User: How does this 71-residue minibinder sit on germ cell-less protein-like 1 from Entelegynae spiders?

Target, possibly a single domain: MLLTFINLFFVVSEGPSGTPTSDDALGQHHELVREKIMSTTKYVYKTLFLEEQGSDIKIVALNRTWNLHRLYLSQSPYFNSMFNGIWLETNQKEIHIGIEDENITACALHKVFGSFYQDEIHINPLEAVSILACATLLQLDDIIFSVLKL

Starting binder: MSKEELKALKRKSFEKFLEGVDESTRATAGMTRAAAEENAGDPELSRRLFALADTPVEANRQSLIKIYEAQ

Predicted starting complex, target first:
Amino acid sequence: MLLTFINLFFVVSEGPSGTPTSDDALGQHHELVREKIMSTTKYVYKTLFLEEQGSDIKIVALNRTWNLHRLYLSQSPYFNSMFNGIWLETNQKEIHIGIEDENITACALHKVFGSFYQDEIHINPLEAVSILACATLLQLDDIIFSVLKL
Amino acid sequence: MSKEELKALKRKSFEKFLEGVDESTRATAGMTRAAAEENAGDPELSRRLFALADTPVEANRQSLIKIYEAQ
């Protein structure tokens, strides 16, 4: 069985907690901060990744095109090194990735790109080798180590 | 800086970028090969992991060269 890496998303609201209103009710303290579950992460993923709004770079691979964002792609050391390289012209807006590795699929690459826009990646056991291959290409050590430990 | 000096600096930067990609690939290949050996009891998984560890990066290298030369 291939091991699965799953990050559990946990939303923690930061607010003025600990305002001392000690009541006789044990354990009672008012959290005056209400968590708004209109998740910024869900908005970003839908608007920037799925709808590709405001893109500033095009990635071409596996007969597929992604219109993405240099800032989010820079979470990858591969892209970060590329975008900060003086060899790359500042007006270069299209990056081709040559892929002849059977382990790298468009579906896996899509999931890895999507992971830059959210806090987790869901890895189907059947996808583990494909995700590993994508993470290797993009130098995503956290994903590499997680998959290989499983 | 002259145009020729800038062009040489950009070429050196590009070559250093490629060397970094190659180094990262070799580092990961070692770990992937070790995982393939640990999974010898699952021949299909082990085969895929060895194939991944031994996959040449030439296709991506050529794509990067094309980007650099087109500029």

Expert: It lies along the target with two helices. On the first, Phe17 nestles among the target's Tyr78, Ser81, Met82 and Trp87. On the second, Leu52 meets the target's Leu132 and Ala133, while Asn60 hydrogen-bonds to its Tyr78 and Gly98. All structures and outcomes here are computed, with nothing measured in an assay.

User: Would the binder swaps p.Ser24Ala + p.Met31Asp improve our hit?

Expert: No, a large predicted setback. Ala24 still touches the target's Gln139, but Asp31 only grazes its Phe145, where methionine packs. A short, charged side chain probably suits that oily patch poorly.

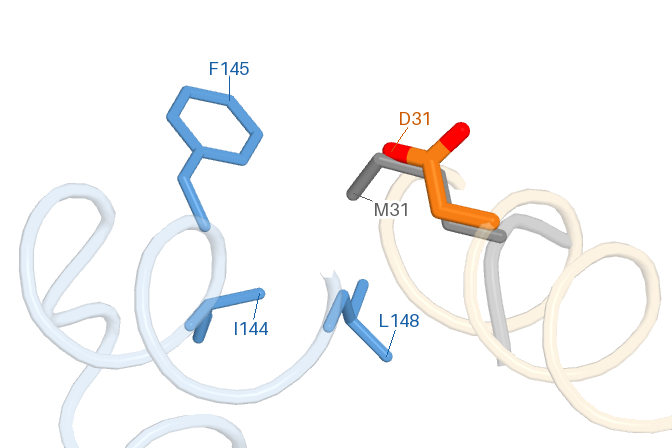
p.Met31Asp near the target's Ile144, Phe145 and Leu148, with the old side chain gray, the new one orange and target residues blue. Here and below, any dashes link polar atoms that lie close in one sampled model; the text counts only contacts that most of the models share.

User: How would predicted binding shift with p.Leu49Ala + p.Ile67Lys?

Expert: It would likely weaken sharply, with no reliable placement predicted. Leu49 has little contact to lose, while Ile67 rests on the target's Gln92 and Ile95. Adding charge there may hurt, though either swap could be responsible.

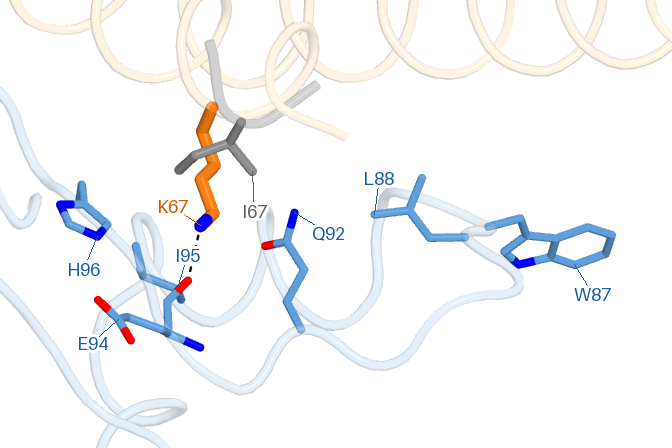
p.Ile67Lys near the target's Trp87, Gln92 and Ile95.

User: Is p.Phe14Met + p.Ala35Val predicted to bind weaker or stronger than the current lead?

Expert: Much weaker in the prediction, and its position is uncertain. Phe14 lies against the target's Trp87, so methionine may forfeit a useful aromatic fit. Ala35 only skims the target's Leu148.

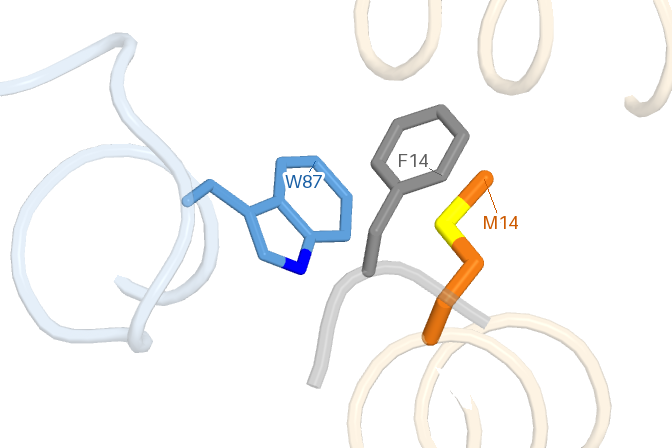
p.Phe14Met beside the target's Trp87.

User: Would p.Ser63His + p.Ile67Val be expected to lose grip?

Expert: Yes, its predicted grip loosens. His63 gains a hydrogen bond to the backbone of the target's His96, but the smaller Val67 gives up packing on the target's Gln92 and Ile95. That loss may outweigh the gain.

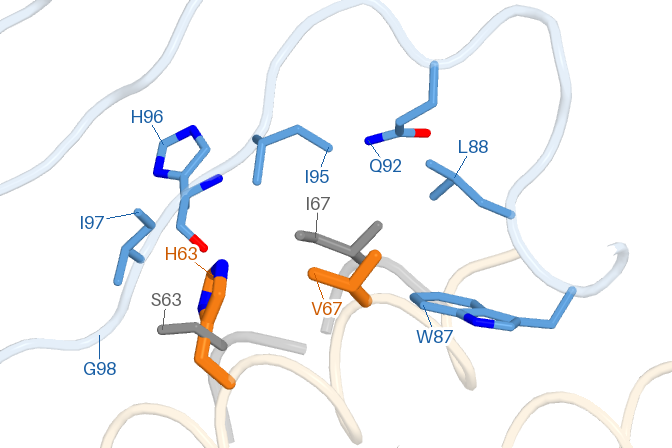
p.Ser63His + p.Ile67Val near the target's Gln92, Ile95, His96 and Ile97.

User: Tell me if p.Phe14Trp + p.Val21Leu compromises modelled binding.

Expert: Yes, predicted binding is badly compromised, and no clear pose emerges. Phe14 and Val21 rest on the target's Trp87 and Tyr78, respectively. Both replacements are larger, so crowding is plausible.

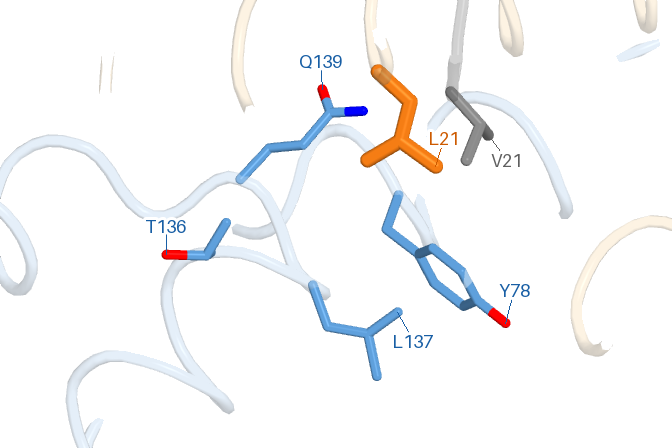
p.Val21Leu near the target's Tyr78, Thr136 and Leu137.

User: Does p.Lys10Glu + p.Leu45Ala sacrifice computed binding strength?

Expert: Yes, a great deal in the prediction, which finds no dependable docking. Lys10 packs on the target's Trp87 and forms a salt bridge with its Glu89, which glutamate could repel. Leu45 scarcely reaches the target, but might support the binder's fold.

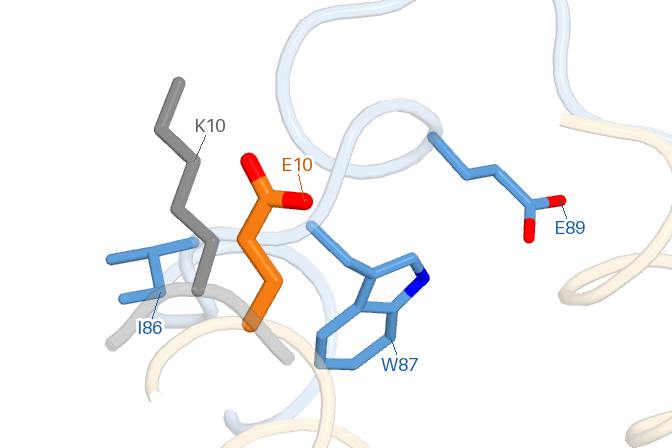
p.Lys10Glu near the target's Ile86, Trp87 and Glu89.

User: Would p.Leu64Phe + p.Gln71Val improve on the current lead?

Expert: No, a major predicted setback, with the placement unresolved. Gln71 hydrogen-bonds to the target's backbone at Trp87 and Glu89, which valine's side chain cannot do. Leu64 only brushes the target, and phenylalanine's effect is unclear.

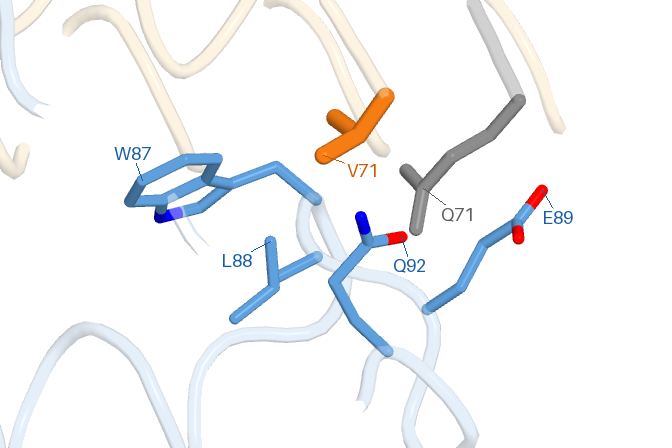
p.Gln71Val near the target's Trp87, Leu88 and Glu89.

User: How would predicted binding change with p.Leu64Lys + p.Ile67Trp?

Expert: It is expected to weaken greatly, and there is no trustworthy pose to inspect. Lysine brings charge near the target's Tyr78 and Met82, while tryptophan adds bulk where Ile67 meets the target's Ile95. Either could disturb the fit.

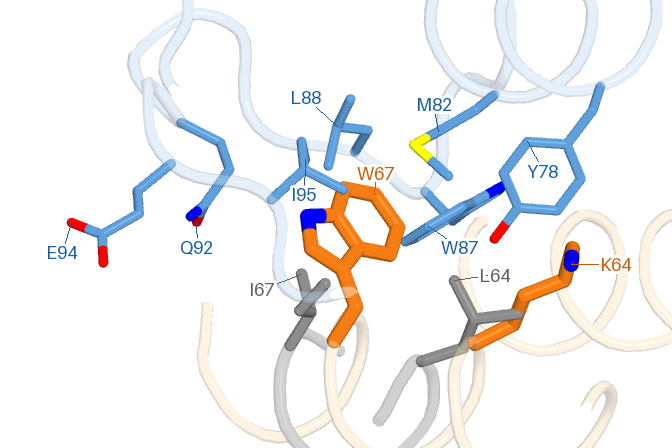
p.Leu64Lys + p.Ile67Trp laid onto the earlier design's pose, near the target's Tyr78, Met82, Trp87 and Ile95.

User: Would p.Ser63Asp + p.Ile67Lys be expected to bind weaker or stronger?

Expert: Far weaker, as modelled. Asp63 and Lys67 hydrogen-bond to the target's backbone at Gly98 and His96, respectively, but leave their old packing partners, and the binder's Lys10 loses its salt bridge. The new bonds apparently don't compensate.

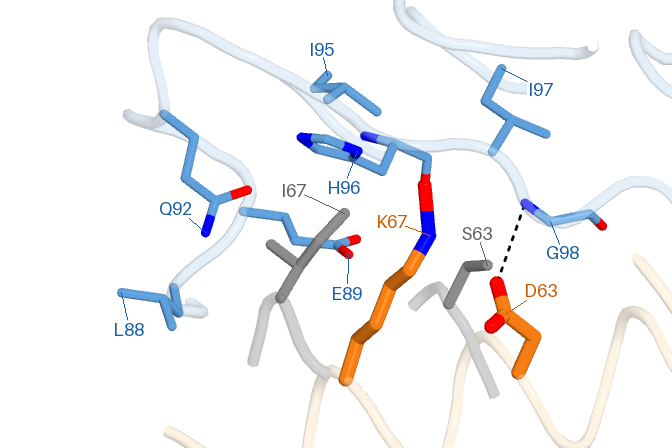
p.Ser63Asp + p.Ile67Lys near the target's Glu89, His96, Ile97 and Gly98.

User: Is a candidate with p.Ala59Ser + p.Ser63Thr predicted to lose its hold?

Expert: Yes, its modelled hold loosens considerably. Ser59 trades alanine's packing along the target's Gly98 to Glu100 for a hydrogen bond to that glycine's backbone, and Thr63 hardly reaches the target's Ile97. The pair may seat poorly against this stretch.

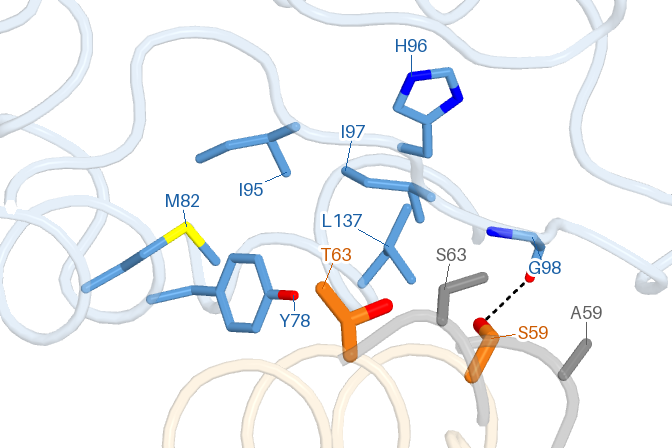
p.Ala59Ser + p.Ser63Thr near the target's His96, Ile97 and Gly98.

User: Does p.Val21Asp + p.Met31Lys compromise computed binding?

Expert: Yes, severely, according to a prediction that cannot settle on a pose. Both swaps put charge where nonpolar side chains meet target rings, Val21 at Tyr78 and Met31 at Phe145. Shedding water from those charges would probably be costly.

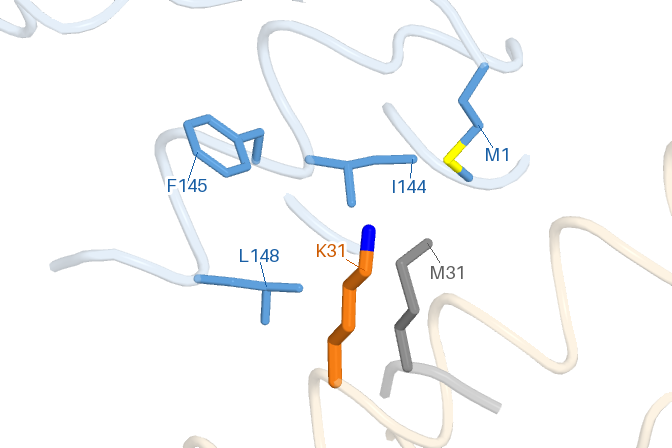
p.Met31Lys near the target's Ile144, Phe145 and Leu148.

User: Does p.Ser13Asp + p.Met31Leu sacrifice modelled strength?

Expert: No, predicted strength improves, making this the current lead. Asp13 keeps serine's packing and adds hydrogen bonds to the target's backbone at Ile86 and Trp87; a carboxylate is well suited to backbone NH groups. Leu31 preserves the nonpolar contact with the target's Phe145, and the binder's Leu64 now reaches Trp87 on the target. Neither swap can be credited alone.

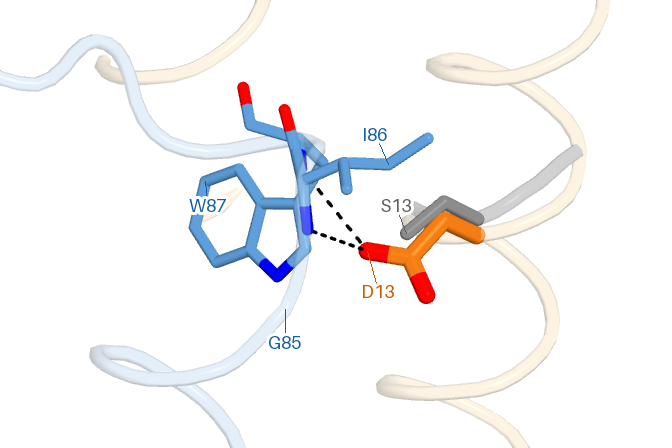
p.Ser13Asp beside the target's Gly85, Ile86 and Trp87.

User: Would adding p.Thr25Asn + p.Ile67Leu improve our hit?

Expert: No, a large predicted setback. Asn25 barely reaches the target, much like threonine. Leu67 packs on the target's Trp87, while the binder's Leu64 loses that contact. Leucine and isoleucine are the same size, so branching may matter here.

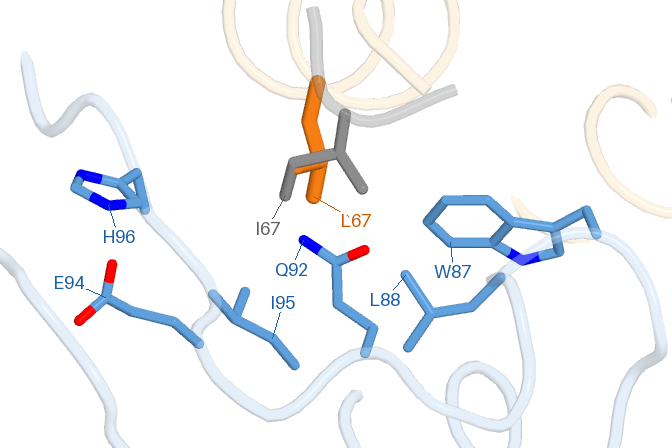
p.Ile67Leu near the target's Trp87, Gln92 and Ile95.

User: How would predicted binding shift if the current lead took on p.Pro56Val + p.Ser63Thr?

Expert: It is expected to strengthen, so both swaps carry forward. Val56 packs on the target's Thr136, where proline has no steady contact, and restores a backbone NH that may stabilize the helix. Position 63's hydrogen bond moves along the target's backbone from Gly98, its partner in the previous lead, to Glu100. Thr63 also appears in the poor candidate with Ser59, so its value may depend on context.

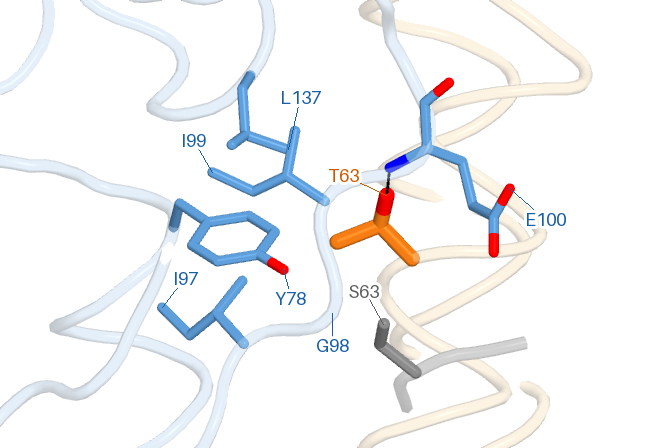
p.Ser63Thr near the target's Gly98, Ile99 and Glu100, with the old binder laid onto the new pose.

User: Is p.Arg48Tyr + p.Leu52Ile predicted to bind weaker or stronger than that?

Expert: Much weaker, by the prediction. Tyr48 only grazes the target's Val129, where arginine packs. Ile52 meets that valine but loses leucine's contacts with the target's Asn103, Leu132 and Ala133, suggesting a poorer shape match.

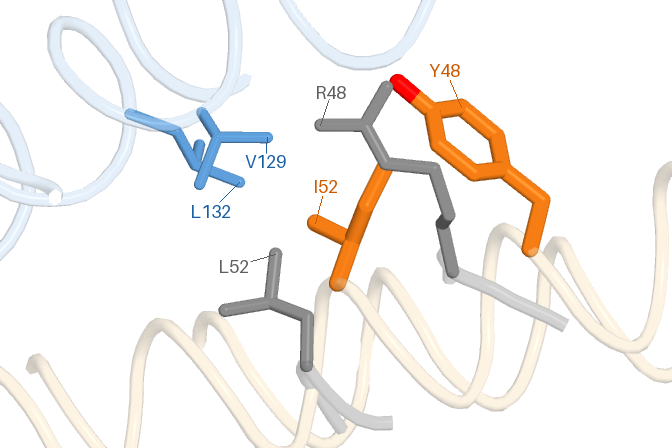
p.Arg48Tyr + p.Leu52Ile near the target's Val129 and Leu132, with the old binder laid onto the new pose.

User: Would p.Phe14Val + p.Ile67Trp be expected to lose grip?

Expert: Yes, its predicted grip loosens greatly. Val14 still touches the target's Trp87. Trp67 does too, but trades the target's Ile97, which isoleucine meets in the current lead, for Met82. The binder's Asp13 and Gln71 lose their hydrogen bonds to that target tryptophan's backbone, so the reshaped packing may displace the loop.

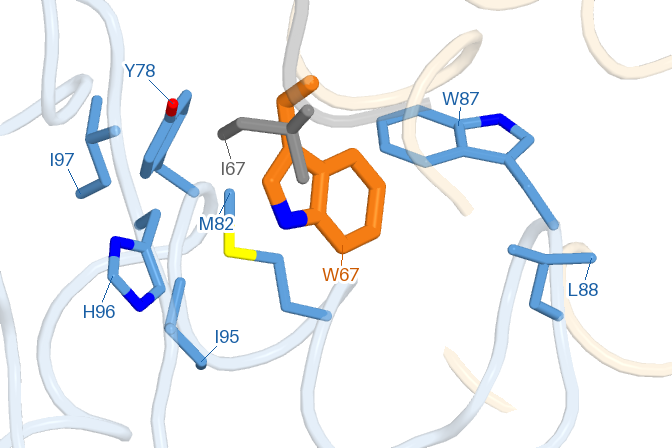
p.Ile67Trp near the target's Met82, Trp87 and Ile97.

User: Which design comes out best?

Expert: The one carrying p.Ser13Asp + p.Met31Leu + p.Pro56Val + p.Ser63Thr. It is predicted to bind far better than the start, with a confidently modelled interface.

Final binder: MSKEELKALKRKDFEKFLEGVDESTRATAGLTRAAAEENAGDPELSRRLFALADTVVEANRQTLIKIYEAQ

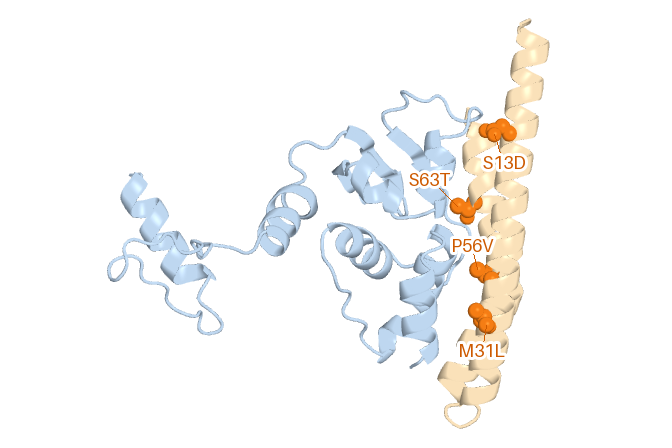
The final complex, target pale blue and binder pale orange, with side chains that differ from the start as orange spheres.

User: What does this target want from a binder?

Expert: The predictions favor enclosing the target's Trp87 with the binder's Lys10, Phe14, Phe17, Leu64, Ile67 and Tyr68, while Asp13 and Gln71 hydrogen-bond to that loop's backbone.

Along the target's helices, they favor nonpolar binder side chains: Val21 on Tyr78, Leu31 on Phe145 and Leu148, Leu52 on Leu132 and Ala133, and Val56 on Thr136. Beside the target's Glu100, they favor a small Ala59, a hydrogen-bonding Thr63 and a salt bridge from Lys66.

They argue against charge at binder positions 21 and 31, an acid at 10, and replacing Phe14 or Ile67, even conservatively. Because swaps come in pairs, these single-position preferences remain inferences.